Sequence changes in a minibinder against a DUF1934 domain-containing protein

The starting design was a 91-residue helical minibinder that laid its third and fourth helices, and the loop between them, across strands and loops of its target, a DUF1934 domain-containing protein. All structures and binding effects described here were computed, not measured.

Target sequence: MKKDVLINIRGIQSADGASDTTELYTQGVFYRRGQNYYVVYEESETTGFEGCRTTLKVEGLDKVSMIRHGASRSNLVIERGARNVGFYNTVQGDLLIGISASDVDVKMNDDGGSLYFKYSLDINSTHISENEVYVDVKENPNPLQA

Starting binder sequence: SDREIVEELKRLMEEFEKADEEEAIKIAKEILALLAGGGEQFKALQKLLVQIYSMYENRIFSFLQLKMAFRVFVKKFVKEFEEEEESGENN

The predicted pose of the binder on its target:
Amino acid sequence: MKKDVLINIRGIQSADGASDTTELYTQGVFYRRGQNYYVVYEESETTGFEGCRTTLKVEGLDKVSMIRHGASRSNLVIERGARNVGFYNTVQGDLLIGISASDVDVKMNDDGGSLYFKYSLDINSTHISENEVYVDVKENPNPLQA
Amino acid sequence: SDREIVEELKRLMEEFEKADEEEAIKIAKEILALLAGGGEQFKALQKLLVQIYSMYENRIFSFLQLKMAFRVFVKKFVKEFEEEEESGENN
């Protein structure tokens, strides 16, 4: 199963009692491979990530990987009840990024659906922010808008 | 002087926090340049912030995560600098 979709991504980020909300509407592809769902979209100039393709890999009901390809590569794993750690090699040395997910809620089927996750971010074990992400995926009624 | 760098860093951080994304990225680069011109403690902070900035460039961090990370580490650095001045090896 593979479908052209409309994707809405809303993020809420907070630190020190202050918060900020962002929202992105974009088009992409939604597909299932095995038991996993994949939401794929091209980044745009509006997001500041032009030239990158982002894949949200949804595994079961409790794990989402945010995978980016193109100008750069990354893989952030958001898994309910776990702290997932990535080591990022830079010219300046390794940077340790921790993602501690307190909630992952998946309501997806072959027609699309919704995804929510909540996590804290740390850099070298120093807490940076709390993050909530809402993703809605629905069929694109006009997939050939060219 | 070190104090002058810290005061300029504080000013740039205030403007960075208020700015939209396009302007904030320009200010982030000014912060990196300012820190690169300082002694070893400033250069150590600069190296960390360059790593964080590269995470933003590589789409690992959102713009807001970049802002929050800069805020956290600059605030920590300034606090430590001011505590060292207060207790300052008074000999």

Binder Ile52, Met55, Ile60 and Phe61 covered a hydrophobic surface formed by target Tyr88, Leu95, Ile97 and Ile123, while binder Ala69, Val72 and Phe73 gathered around target Ile128. Below, residues belong to the binder unless marked as the target's.

Leu48→Lys/Phe73→Ser replaced a leucine grazing target Leu95 and Asn124 and a ring resting on target Ile123, Thr126 and Ile128. The pair was expected to weaken binding relative to the start. Neither new residue kept a steady contact, suggesting a cost in hydrophobic packing.

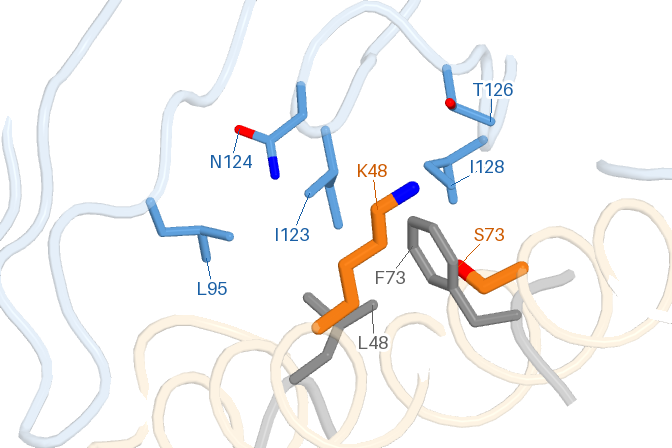
Leu48→Lys/Phe73→Ser, with old side chains gray, new ones orange, and target residues, including Leu95, Ile123 and Ile128, blue. In every panel, a dashed line is a polar contact in that particular model; the text counts only contacts that most of the models share.

Lys47→Gly/Arg59→Ser removed a lysine lying against target Gln92 and an arginine skimming the target's Phe49 loop and Ser72. The modelled interface bound about as well as before. Both replacements made only faint contacts, so neither long side chain seemed essential.

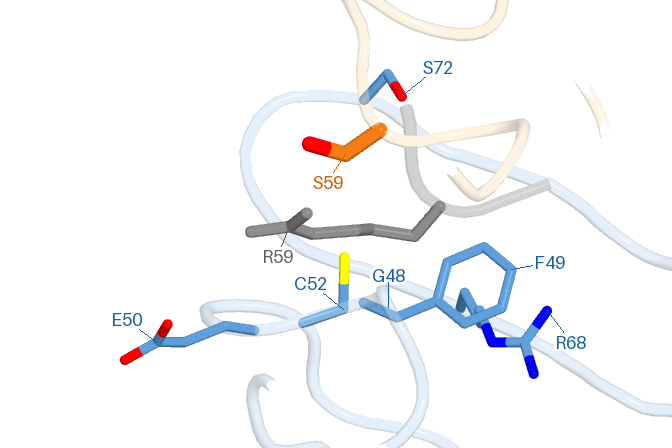
Arg59→Ser near target Phe49, Cys52 and Ser72.

Gly37→Lys/Arg59→Gly changed the same arginine and a second-helix glycine with no steady target contact. This mutant was predicted to bind less avidly than the running best. Lys37 stayed clear and Gly59 brushed target Phe49 and Ser72; the contacts did not explain the decline.

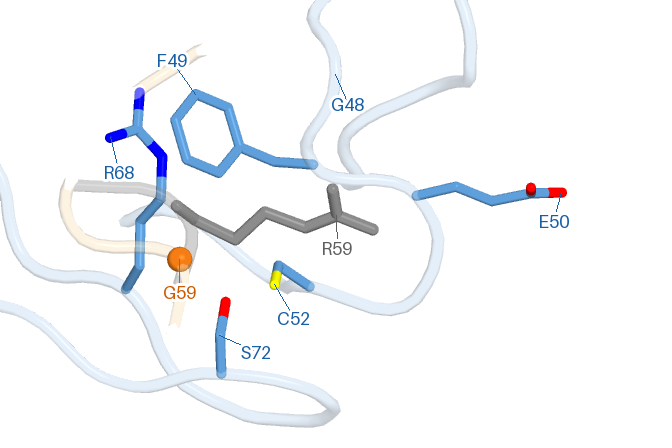
Arg59→Gly near target Phe49 and Ser72.

Met13→Leu/Leu64→Thr altered a first-helix methionine outside the interface and a fourth-helix leucine against target Gln13 and Asp20. Computed binding improved greatly, and this became the running best. Thr64 kept both contacts and hydrogen-bonded to target Asp20. A hydroxyl plausibly suited this polar patch, although Leu13, still outside the interface, may have contributed.

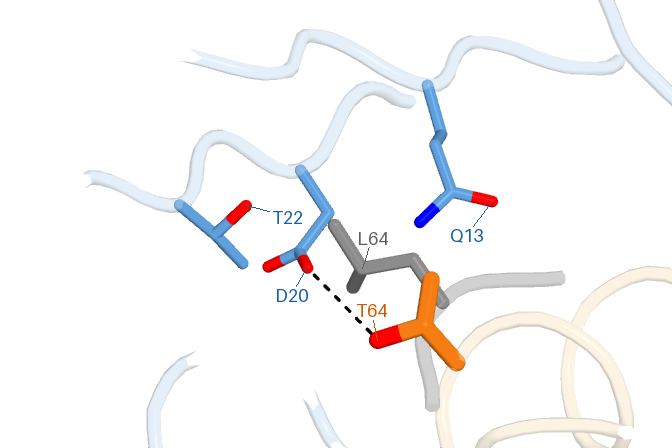
Leu64→Thr beside target Gln13, Asp20 and Thr22.

Lys47→Arg/Lys75→Asp replaced lysines that respectively lay against target Gln92 and grazed target Asp16. The changes were expected to leave binding about as it was. Arg47 preserved its contact, and Asp75 placed a like charge near target Asp16, apparently at little net cost.

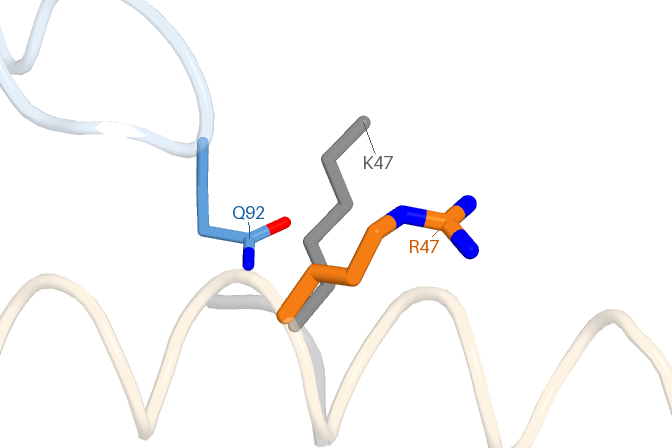
Lys47→Arg beside target Gln92.

Ala69→Gly/Val72→Ile changed two fourth-helix residues seated on target Ile128. The variant's modelled interface bound far worse. Ile72 held that contact, but Gly69 nearly lost it, and Lys76 lost a hydrogen bond to target Thr126. Glycine may have loosened the helix, or the larger isoleucine may have fitted poorly.

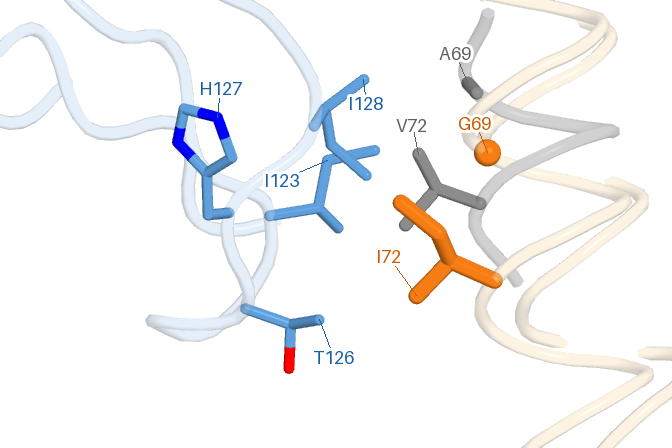
Ala69→Gly/Val72→Ile near target Ile123, Thr126 and Ile128.

Phe61→Gln/Val72→Leu replaced the loop ring on target Ile123 and the valine on target Ile128. The mutant was predicted to bind far less avidly. The binder shifted, leaving Gln61 just reaching target Leu121 and Leu72 on target Thr126. Loss of a hydrophobic anchor was a likely contributor.

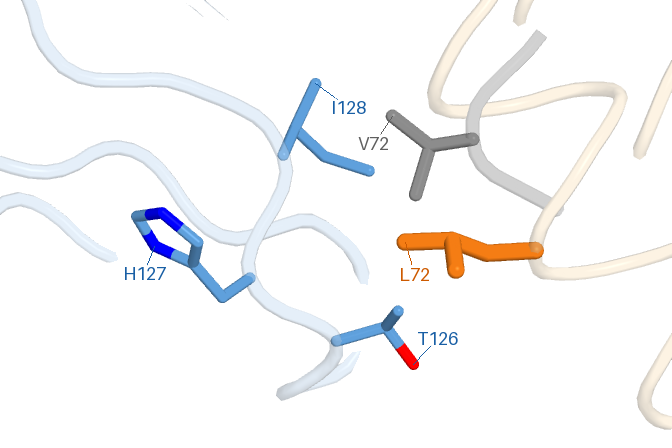
Val72→Leu near target Thr126, His127 and Ile128.

Leu48→Ile/Met55→Leu altered the third helix where Leu48 skimmed target Leu95 and Asn124 and Met55 spanned target Tyr88, Leu95 and Ile97. Computed binding deteriorated. Ile48 brushed only target Asn124, and Leu55 missed target Ile97, suggesting that the pair covered this surface less well.

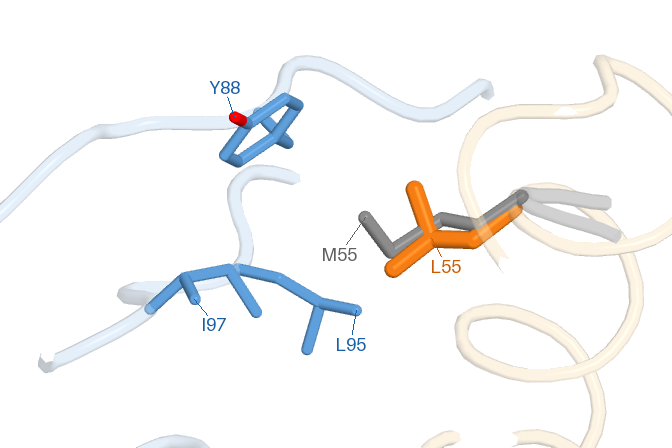
Met55→Leu beside target Tyr88, Leu95 and Ile97.

Ser62→Thr/Ala69→Ile enlarged residues touching target Phe49 and Ile128, respectively. This was expected to weaken binding. Thr62 additionally reached target Gly48 and Ile69 reached target Ile123, but Thr64 lost its hydrogen bond and Met68 left target Ser14. The added bulk may have displaced the fourth helix.

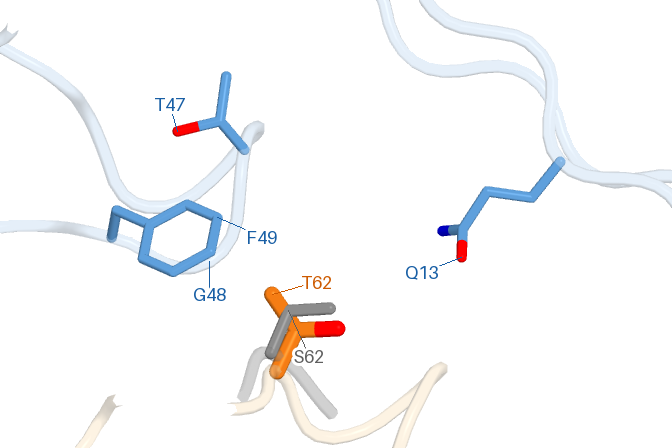
Ser62→Thr near target Gly48 and Phe49.

Asn58→Lys/Arg59→Thr changed an asparagine grazing target Ala71 and Ser72 and an arginine whose backbone hydrogen-bonded to target Ser72. The modelled interface bound better, and both changes were carried forward. Lys58 paired backbones with target Ser72 and bonded to the backbone of target Asn89, while Thr59 bonded to that of target Ala71. Ile60 settled onto target Ser72 and Ser74. This closer seating of the loop probably outweighed the loss of Thr64's hydrogen bond.

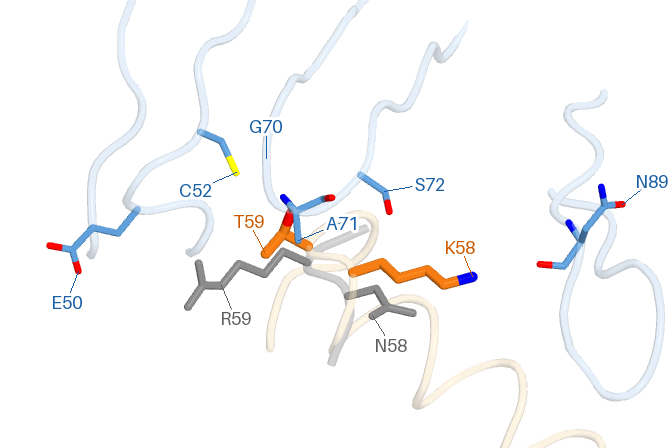
Asn58→Lys/Arg59→Thr beside target Ala71, Ser72 and Asn89.

Leu48→Phe/Arg71→Tyr replaced the leucine near target Leu95 and an arginine salt-bridged to target Asp16. The mutant was predicted to bind far less avidly than the new running best. Phe48 reached target Leu95 and Ile123, and Tyr71 lay against target Asp16. The extra packing apparently could not offset losing the salt bridge and the backbone pairing of Lys58.

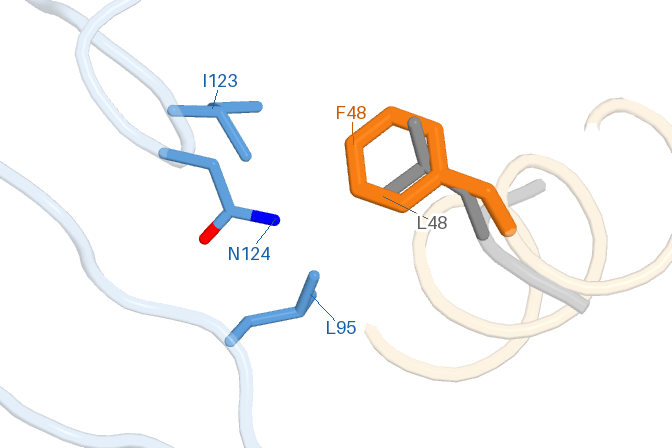
Leu48→Phe near target Leu95, Ile123 and Asn124.

Gln51→Gly/Ser54→Glu removed a glutamine hydrogen-bonded to target Thr90 and Gly93 and a serine skimming target Thr90. Computed binding held roughly steady, so the running best was retained. Gly51 made little contact, but Glu54 leaned on target Thr90 and bonded to the backbone of target Val91, perhaps compensating.

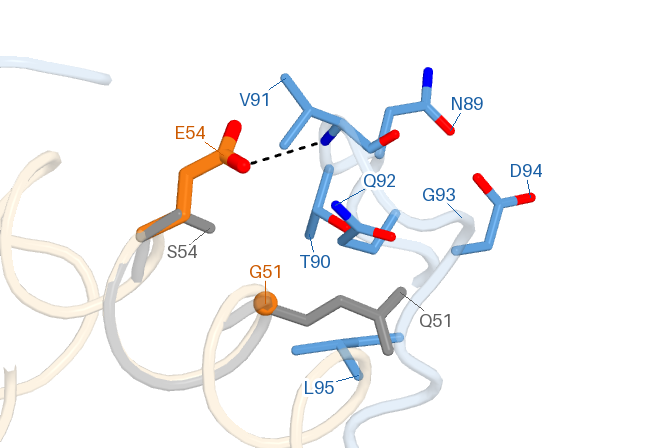
Gln51→Gly/Ser54→Glu beside target Thr90, Val91 and Gly93.

Ile52→Arg/Phe61→Asp changed two residues on target Ile123, the latter also touching target Ile97. The pair was expected to weaken binding severely. No reliable bound arrangement emerged, so new contacts could not be assigned; burying charges against these isoleucines was presumably unfavorable.

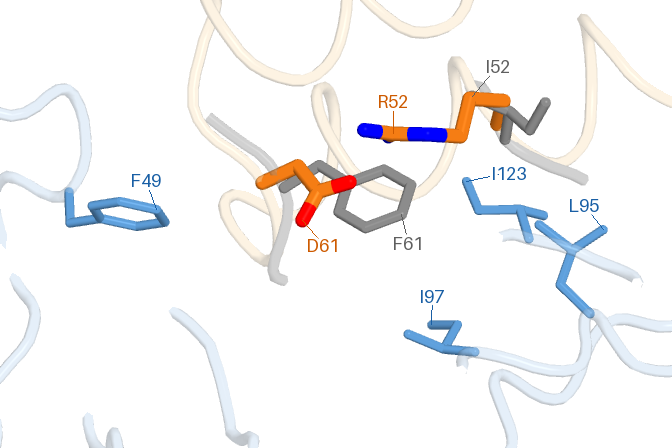
Ile52→Arg/Phe61→Asp with target Leu95, Ile97 and Ile123.

Phe61→Tyr/Phe73→Leu altered both rings that met target Ile123. The modelled interface bound far worse. Tyr61 kept that contact but lost target Ile97, while Leu73 retained only target Thr126 and Ile128. The patch seemed sensitive even to conservative changes, though their effects could not be separated.

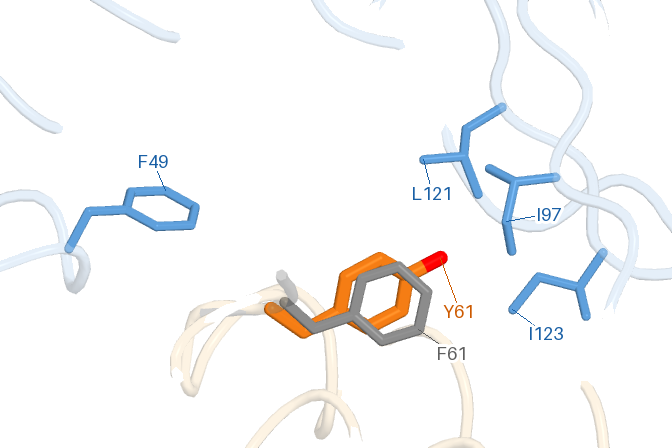
Phe61→Tyr near target Ile97, Leu121 and Ile123.

Gln51→Asp/Met68→Leu replaced the glutamine bonded to target Thr90 and Gly93 and a methionine lying along target Gln13, Ser14 and Ala15. The mutant was predicted to bind less avidly. Asp51 still bonded to target Thr90 but not Gly93, and Leu68 missed target Ser14, possibly because both side chains were shorter.

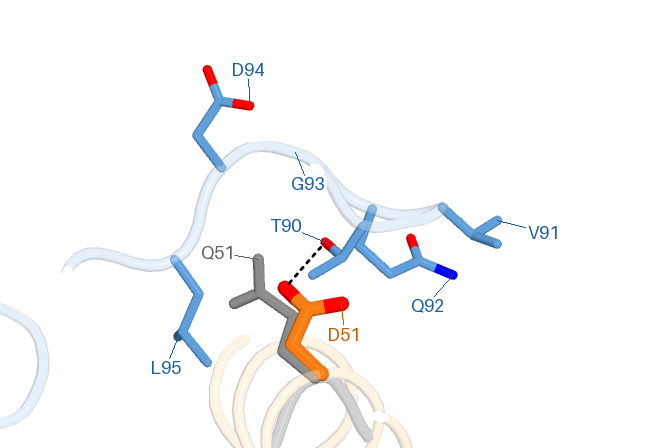
Gln51→Asp beside target Thr90, Gln92 and Gly93.

Phe61→Gln/Thr64→Ser changed the ring on target Ile97 and Ile123 and the threonine on target Asp20. Computed binding deteriorated sharply. The binder moved, with Gln61 only brushing target Ile9, Met66 and Val133, and Ser64 meeting target Gln13. This again pointed to Phe61 as an anchor.

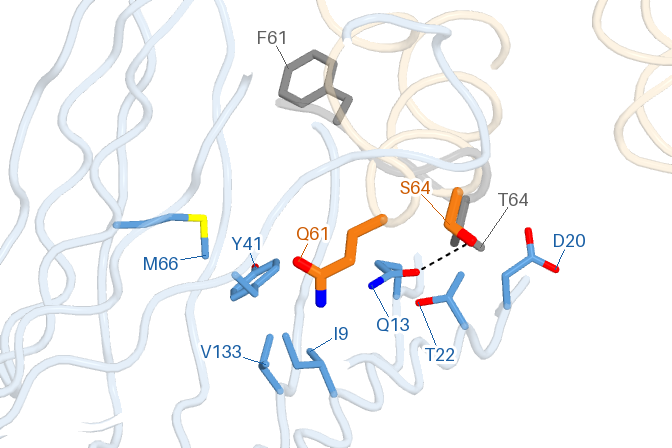
Phe61→Gln/Thr64→Ser near target Ile9, Gln13 and Met66, with the old binder overlaid on the new pose.

Ile60→Glu/Met68→Thr replaced an isoleucine against target Ser72, Ser74 and Tyr88 and the methionine along target Gln13 to Ala15. The changes were expected to weaken binding. Glu60 formed a salt bridge with target Arg68 and a hydrogen bond to target Tyr88, and Thr68 bonded to target Asp16. These gains may not have repaid the cost of desolvation and the lost backbone pairing of Lys58.

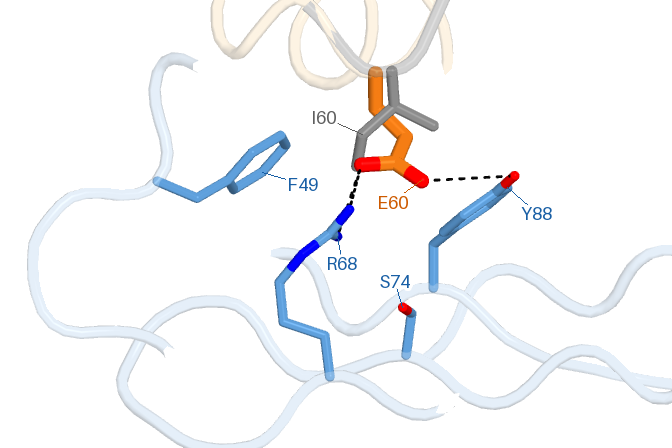
Ile60→Glu near target Arg68 and Tyr88, with the old binder overlaid on the new pose.

Lys58→Tyr/Phe73→Ser altered the lysine bonded to target Ser72 and Asn89 and the ring on target Ile123, Thr126 and Ile128. The modelled interface bound far worse. Tyr58 merely grazed target Ala71 and Ser72, and Ser73 scarcely reached target Ile128, probably loosening two attachment points together.

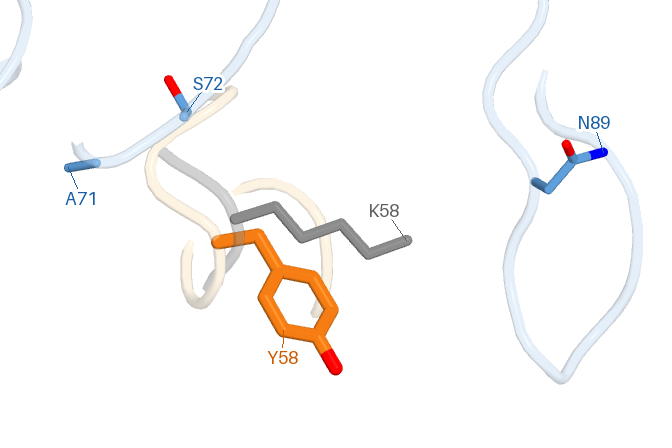
Lys58→Tyr beside target Ala71, Ser72 and Asn89.

The best design overall carried Met13→Leu/Asn58→Lys/Arg59→Thr/Leu64→Thr. Its interface was modelled with confidence, and it was predicted to bind far better than the start.

Final binder sequence: SDREIVEELKRLLEEFEKADEEEAIKIAKEILALLAGGGEQFKALQKLLVQIYSMYEKTIFSFTQLKMAFRVFVKKFVKEFEEEEESGENN

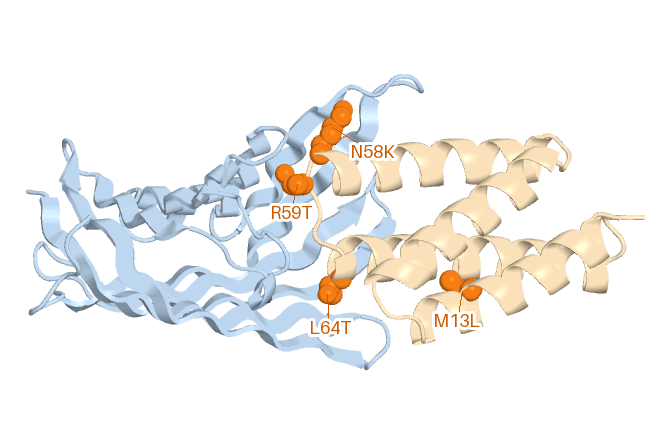
The final complex, with the target pale blue, the binder pale orange and side chains that differ from the start as orange spheres.

Because changes came in pairs, preferences at single positions remained inferences. The predictions favored a hydrophobic center, with Phe61, Phe73 and Ile52 around target Ile123, Met55 and Ile60 on target Tyr88, and compact Ala69 and Val72 on target Ile128. Around it they favored polar residues: Lys58 and Thr59 bonding to the target backbone, Thr64 beside target Asp20, and Arg71 paired with target Asp16. Positions 47 and 75 appeared tolerant, and Gln51 could be spared when Glu54 was present. They disfavored replacing either phenylalanine, putting charges into the hydrophobic center, shortening Met55 or Met68, and placing glycine or a bulky residue at position 69.